# Sequence changes in a minibinder against a Flavobacterium PARP-type domain

The target was a PARP-type domain-containing protein from an unclassified Flavobacterium, possibly just one domain of it.

Target sequence: MAIIIEGRSKCKICGMTMSSKEDLIAFPRFTINEKDPLYFFYDRVFHKECFLNHSQKKNLIEKLIRDGYFDEYKNILDRLENEIK

Starting minibinder: NNAGALETLTVRSPGGIPVIFVIHPGDEQGPVSPDVRRSLRDLKEVFGIRSPREANRLLRRLIRLARRRVRNRRRQRRVIRILRRAFAVLRRML

All structures were computed, and each effect on binding is a prediction from the modelled interface, not a measurement.

## 1. D42S/L43S

Relative to the starting design, D42S/L43S did not alter the predicted association with the target. In the binder's first helix, Asp42 had packed against target Ile5 and formed a salt bridge with target Arg8, while Leu43 only grazed Ile5. The small serines made only glancing contacts and the bridge disappeared, suggesting that it was dispensable. The starting design remained the current lead.

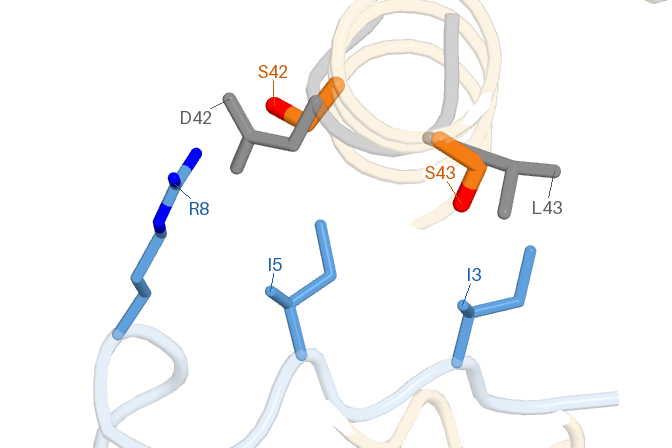
D42S/L43S beside target Ile3, Ile5 and Arg8, with old side chains gray, new ones orange and target residues blue. In every panel, a dashed line is a polar contact in that particular model; the text goes by what most predictions agree on, which may be fewer bonds.

## 2. N1Q/G4P

The modelled interface for N1Q/G4P was likely as good as that of the current lead. In the binder's N-terminal loop, Asn1 had brushed target Leu24, and Gly4 had brushed target Glu72 and Tyr73. Neither replacement held a lasting contact, but there had been little to lose. The mutant was not kept.

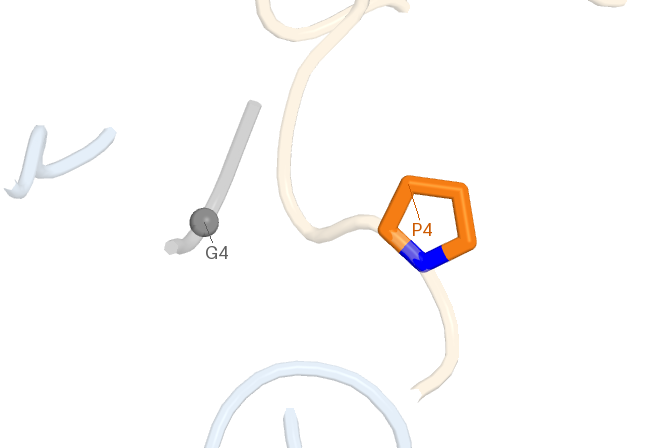
G4P, with the old binder overlaid on the new pose and no target residue close enough to draw.

## 3. E45F/R85F

For E45F/R85F, the binding prediction was unchanged from the current lead. Phenylalanine at binder position 45, in the first helix, gave up a salt bridge with target Arg8 for a faint contact. In the third helix, Phe85 removed a positive charge near target Arg29 but found no stable partner. The effects may have cancelled, or both may have been small. Neither change was retained.

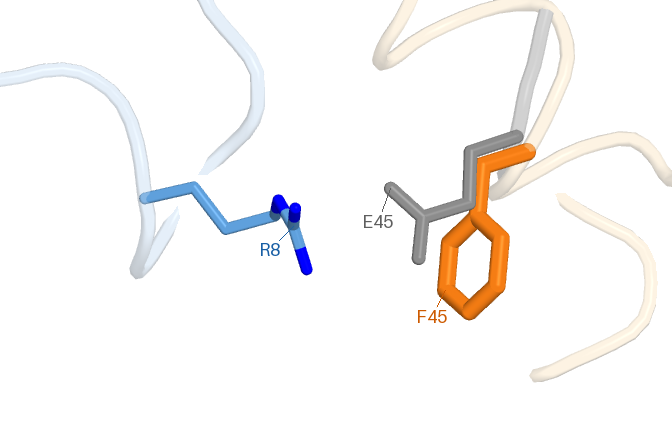
E45F next to target Arg8.

## 4. I23V/E45D

Predicted engagement of the target by the I23V/E45D mutant persisted unchanged. Both changes shortened a binder side chain while preserving its chemistry. Val23, in the loop after the second strand, still packed against target Met1, and Asp45 still paired with target Arg8. The current lead stayed.

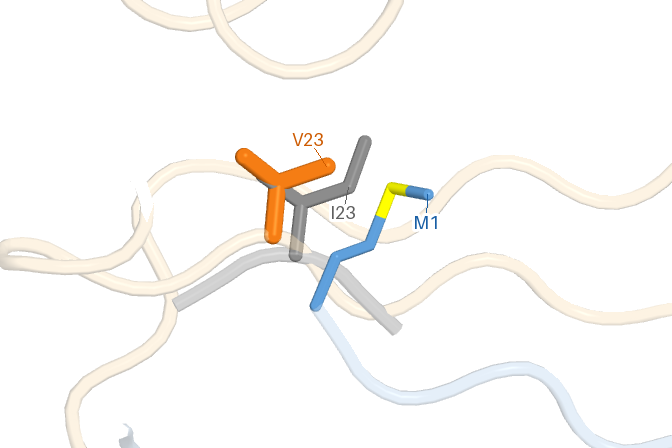
I23V next to target Met1.

## 5. N2D/E45G

Compared with the current lead, N2D/E45G made no difference to the predicted association. Binder position 2 lost a marginal contact with target Leu24, and glycine at 45 abolished the salt bridge with target Arg8. As with phenylalanine, there was no evident cost, so that charge pair probably contributed little. The mutant was set aside.

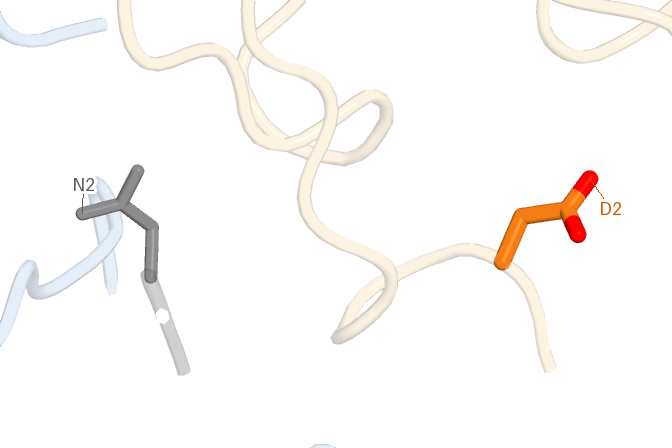
N2D, with the old binder overlaid on the new pose and no target residue within drawing range.

## 6. Q29N/D42E

Q29N/D42E gave a computed interface probably equal to the current lead's. Binder loop residue 29 only skimmed target Arg29, whether glutamine or asparagine. Glu42 kept the negative charge but lost the bridge to target Arg8 and most of the contact with target Ile5, a reminder that conserving charge need not conserve geometry. Neither change was adopted.

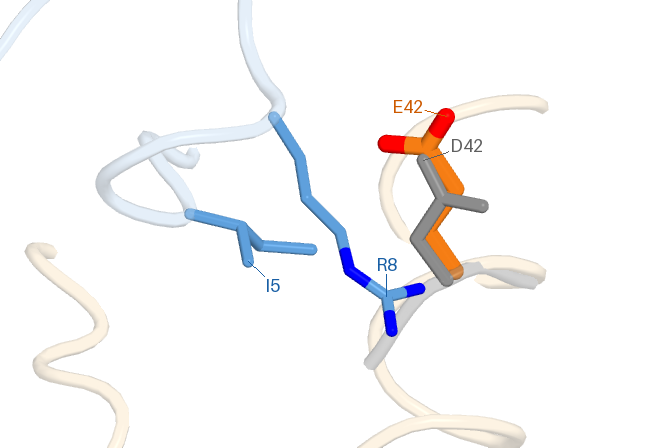
D42E with target Ile5 and Arg8.

## 7. P18E/D42E

The prediction for P18E/D42E was no change in binding against the current lead. In the binder's second strand, Glu18 preserved proline's backbone hydrogen bond and packing with target Glu6. It added a hydrogen bond to target Ser20, perhaps offset by placing its negative charge near Glu6. Binder Glu42 again failed to bridge to target Arg8. The current lead stood.

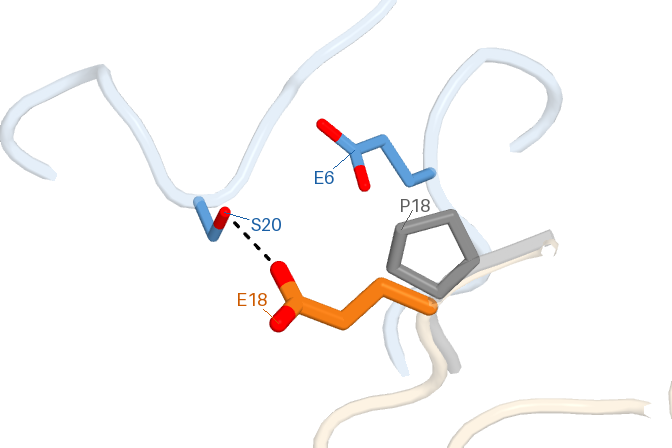
P18E with target Glu6 and Ser20.

## 8. V19N/R38W

Modelled engagement of the target by V19N/R38W waned sharply, and the mutant was dropped. Binder Val19, in the second strand, had packed against target Ile5, while Arg38 in the first helix lay near the like-charged target Lys12. The mutant could not be placed reliably, so its contacts are unknown. Asparagine suits both strands and hydrophobic partners poorly, but the bulky tryptophan could also have been responsible.

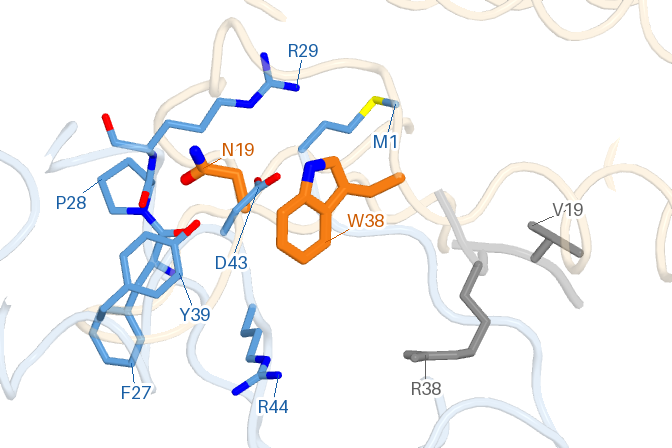
V19N/R38W overlaid on the earlier design's pose, with target Met1, Phe27, Pro28, Arg29, Tyr39, Asp43 and Arg44.

## 9. N1L/G4H

Relative to the current lead, N1L/G4H left the predicted association where it was. The larger side chains gave the binder's N-terminus more to touch: Leu1 rested against target Ser20, and His4 against target Ile25, Glu72 and Tyr73. Extra contact on a presumably mobile tail brought no apparent benefit, and the mutant was not kept.

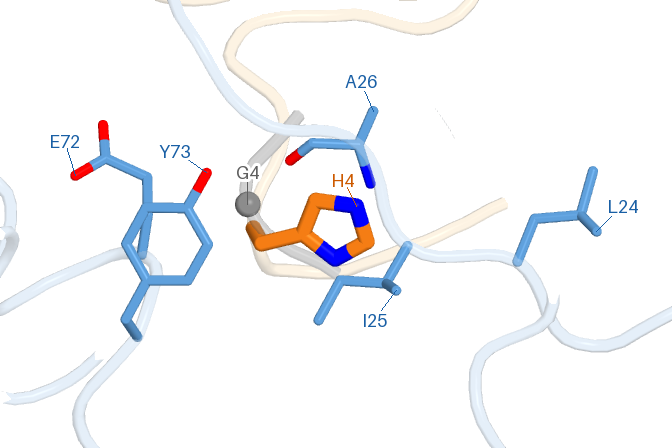
G4H among target Leu24, Ile25, Ala26, Glu72 and Tyr73.

## 10. L6E/I17T

The modelled interface for L6E/I17T was likely better than that of the current lead, and this mutant took its place. Binder Leu6, in the N-terminal loop, had lacked a consistent partner. Glu6 and its neighbor Ala5 now made backbone hydrogen bonds to target Glu72, although this brought two acids close together. In the binder's second strand, Ile17 had only grazed target Ile5 and Glu6, whereas Thr17 packed against that glutamate.

Threonine is β-branched, so it suits a strand, and it is more polar than isoleucine, which may suit a charged neighbor. Neither change was tested alone, so the credit could not be divided.

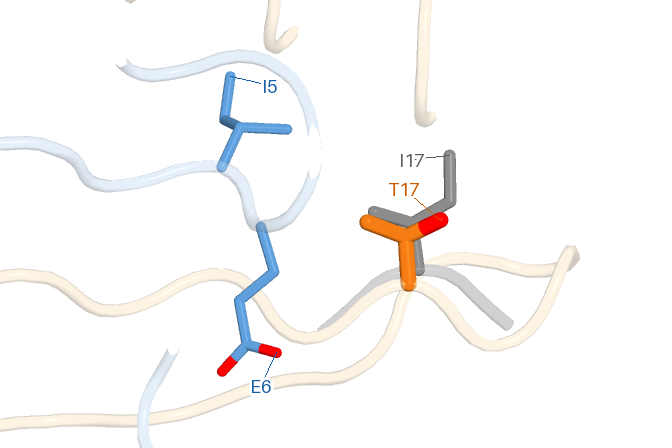
I17T with target Ile5 and Glu6.

## 11. P18Y/Q29A

For P18Y/Q29A, predicted binding was level with the new current lead. Binder Tyr18 kept the backbone hydrogen bond and packing with target Glu6, as proline and glutamate had, suggesting that the main chain mattered most here. Binder Ala29 lost the backbone hydrogen bond that Gln29 had by then formed with target Arg29. Neither change was carried forward.

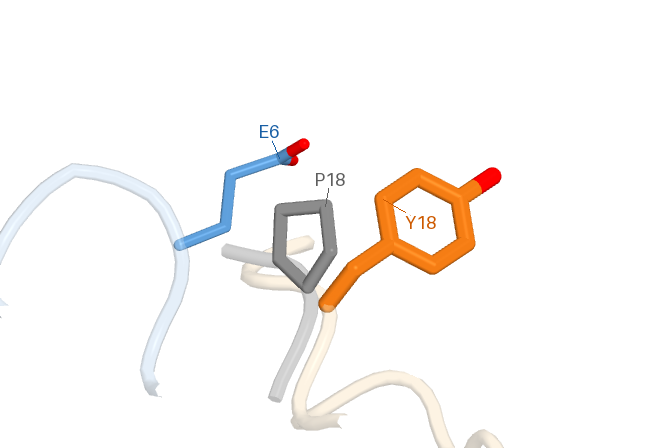
P18Y next to target Glu6.

## 12. D27I/Q29L

Predicted engagement by D27I/Q29L held steady, and the current lead was retained. Binder Asp27 had packed against target Met1 and hydrogen-bonded to its backbone, while sitting near the like-charged target Asp43. Ile27 instead made a backbone hydrogen bond to target Tyr69. Binder Leu29 packed against target Phe30 and Thr31, with backbone bonds to target Arg29 and Tyr42. This loop seemed able to trade one set of contacts for another.

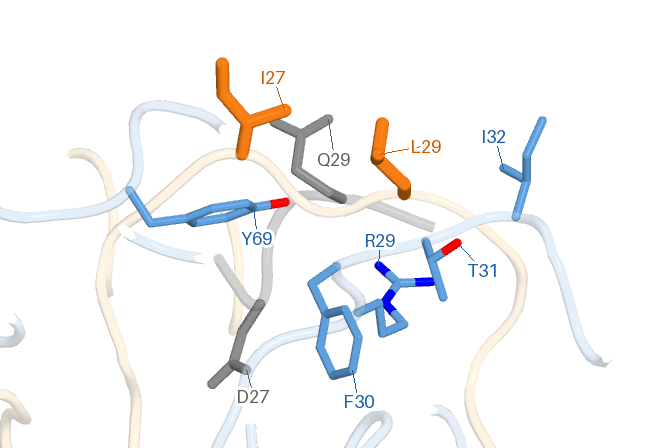
D27I/Q29L, with the old binder overlaid on the new pose, near target Arg29, Phe30, Thr31, Ile32 and Tyr69.

## 13. V19L/I23E

Against the current lead, V19L/I23E weakened the predicted association and was discarded. Binder Leu19 still packed against target Ile5, but Glu23 lost the contact that isoleucine had made with target Met1. A carboxylate is a poor match for methionine's nonpolar side chain, making I23E the likelier cause, although leucine's weaker preference for strands could have contributed.

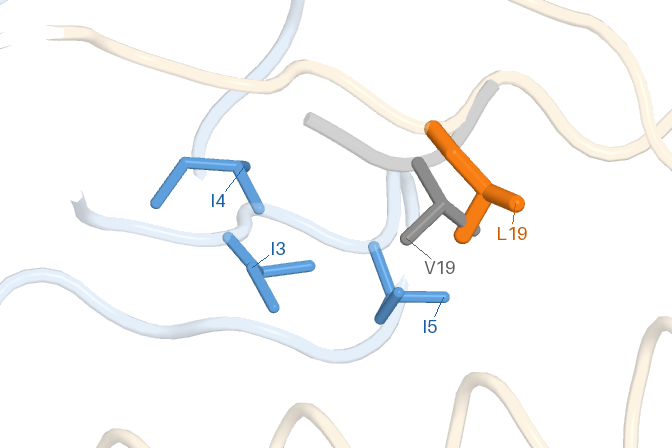
V19L with target Ile3, Ile4 and Ile5.

## 14. I23P/S33T

I23P/S33T produced a computed interface that was likely better than the current lead's, and it became the new lead. Binder Pro23 kept the packing against target Met1. Just before the first helix, binder Ser33 had only skimmed target Arg29 and Asp43, whereas Thr33, with its extra methyl group, packed against target Tyr42. Elsewhere, binder Phe21 regained contact with target Met1, His24 hydrogen-bonded to the backbone of target Ala26, and the Pro25 backbone bonded to target Tyr69.

Proline may have stiffened the loop in a useful shape, though its effect was not separated from threonine's. The bonds from binder Ala5 and Glu6 to target Glu72 disappeared, so they were probably not essential.

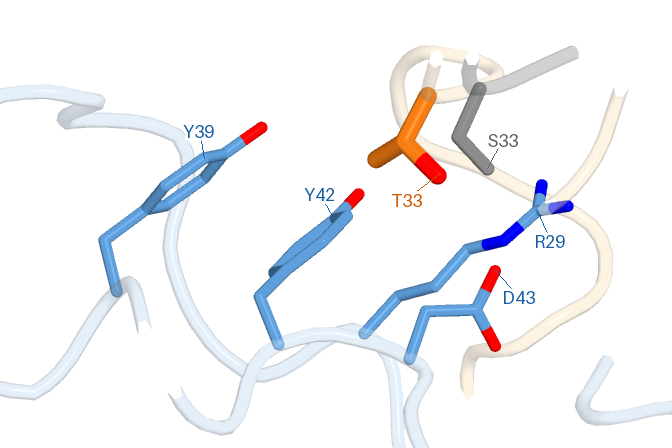
S33T with target Arg29, Tyr39, Tyr42 and Asp43.

## 15. F21Y/D35N

For F21Y/D35N, predicted binding was much weaker than for the current lead, which stayed. Phe21, in the binder's second strand, had packed against target Met1 and Ile3. Tyr21 kept only Ile3, and binder Pro23 also came away from Met1. In the first helix, Asn35 replaced aspartate's salt bridges to target Lys12 and Arg44 with a hydrogen bond to the backbone of target Asp43. A hydroxyl in a nonpolar site, the lost charge, or both could explain the drop.

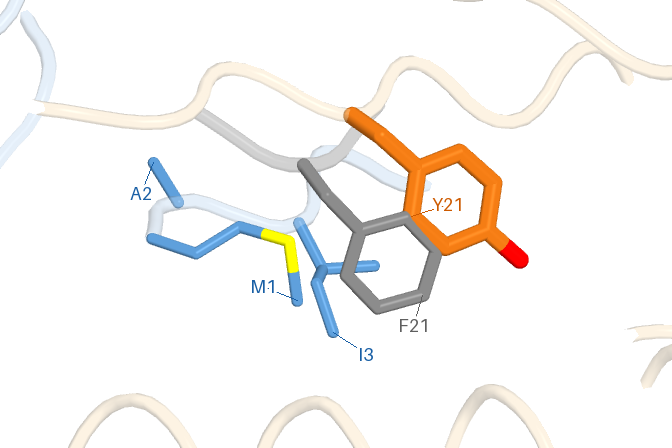
F21Y with target Met1, Ala2 and Ile3.

## 16. F21M/S39A

Modelled engagement by F21M/S39A fell steeply, and the mutant was not kept. Binder Met21 held on to target Met1 but lost Ile3. Binder Ala39, in the first helix, packed against Ile3, which serine had only brushed. The bridge from binder Asp35 to target Lys12 also vanished. Both replacements of Phe21 reached only one of its two partners, hinting that the phenyl ring fitted particularly well, though neither was tested alone.

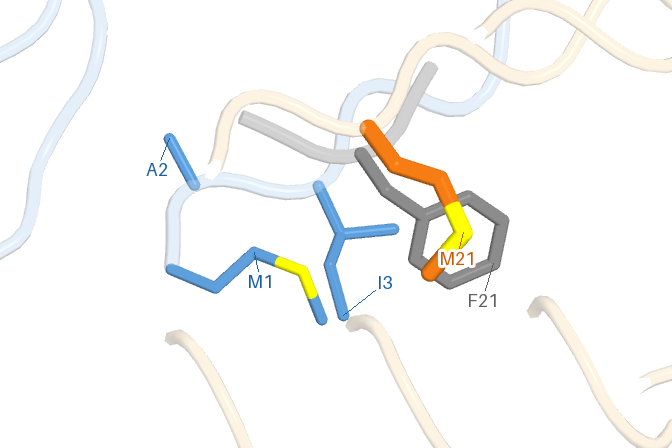
F21M with target Met1, Ala2 and Ile3.

## What this target wants from a binder

The best design was mutant 14, carrying L6E/I17T/I23P/S33T. Its interface was confidently modelled and predicted to be far better than the starting one.

Final sequence: NNAGAEETLTVRSPGGTPVIFVPHPGDEQGPVTPDVRRSLRDLKEVFGIRSPREANRLLRRLIRLARRRVRNRRRQRRVIRILRRAFAVLRRML

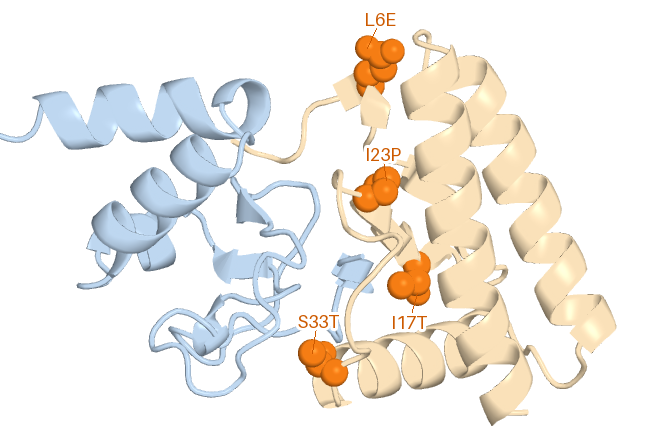
The final complex, with the target pale blue, the binder pale orange and side chains that differ from the start as orange spheres.

The predictions favored a binder strand paired with the target's N-terminal strand, with backbone bonds from binder Pro18, Ile20 and Val22 to target Glu6, Ile4 and Ala2. Around it they favored nonpolar side chains: Val19 against target Ile5, Phe21 across target Met1 and Ile3, and a residue such as proline at 23 against Met1. Binder Leu40, Val46, Ile82 and Leu83 completed this hydrophobic cover, and His24 reached target Ala26, Phe27, Pro28 and Tyr73, though these five were never varied.

At the edges, the favored design had threonines at binder positions 17 and 33, against target Glu6 and Tyr42, and Asp35 between target Lys12 and Arg44. The salt bridges to target Arg8 appeared optional, and extra packing from the binder's N-terminus brought no predicted gain. With the caveat that every change came paired, the predictions argued against polar or charged residues at binder positions 19 and 23, replacing Phe21, neutralizing Asp35, and possibly a bulky aromatic at 38.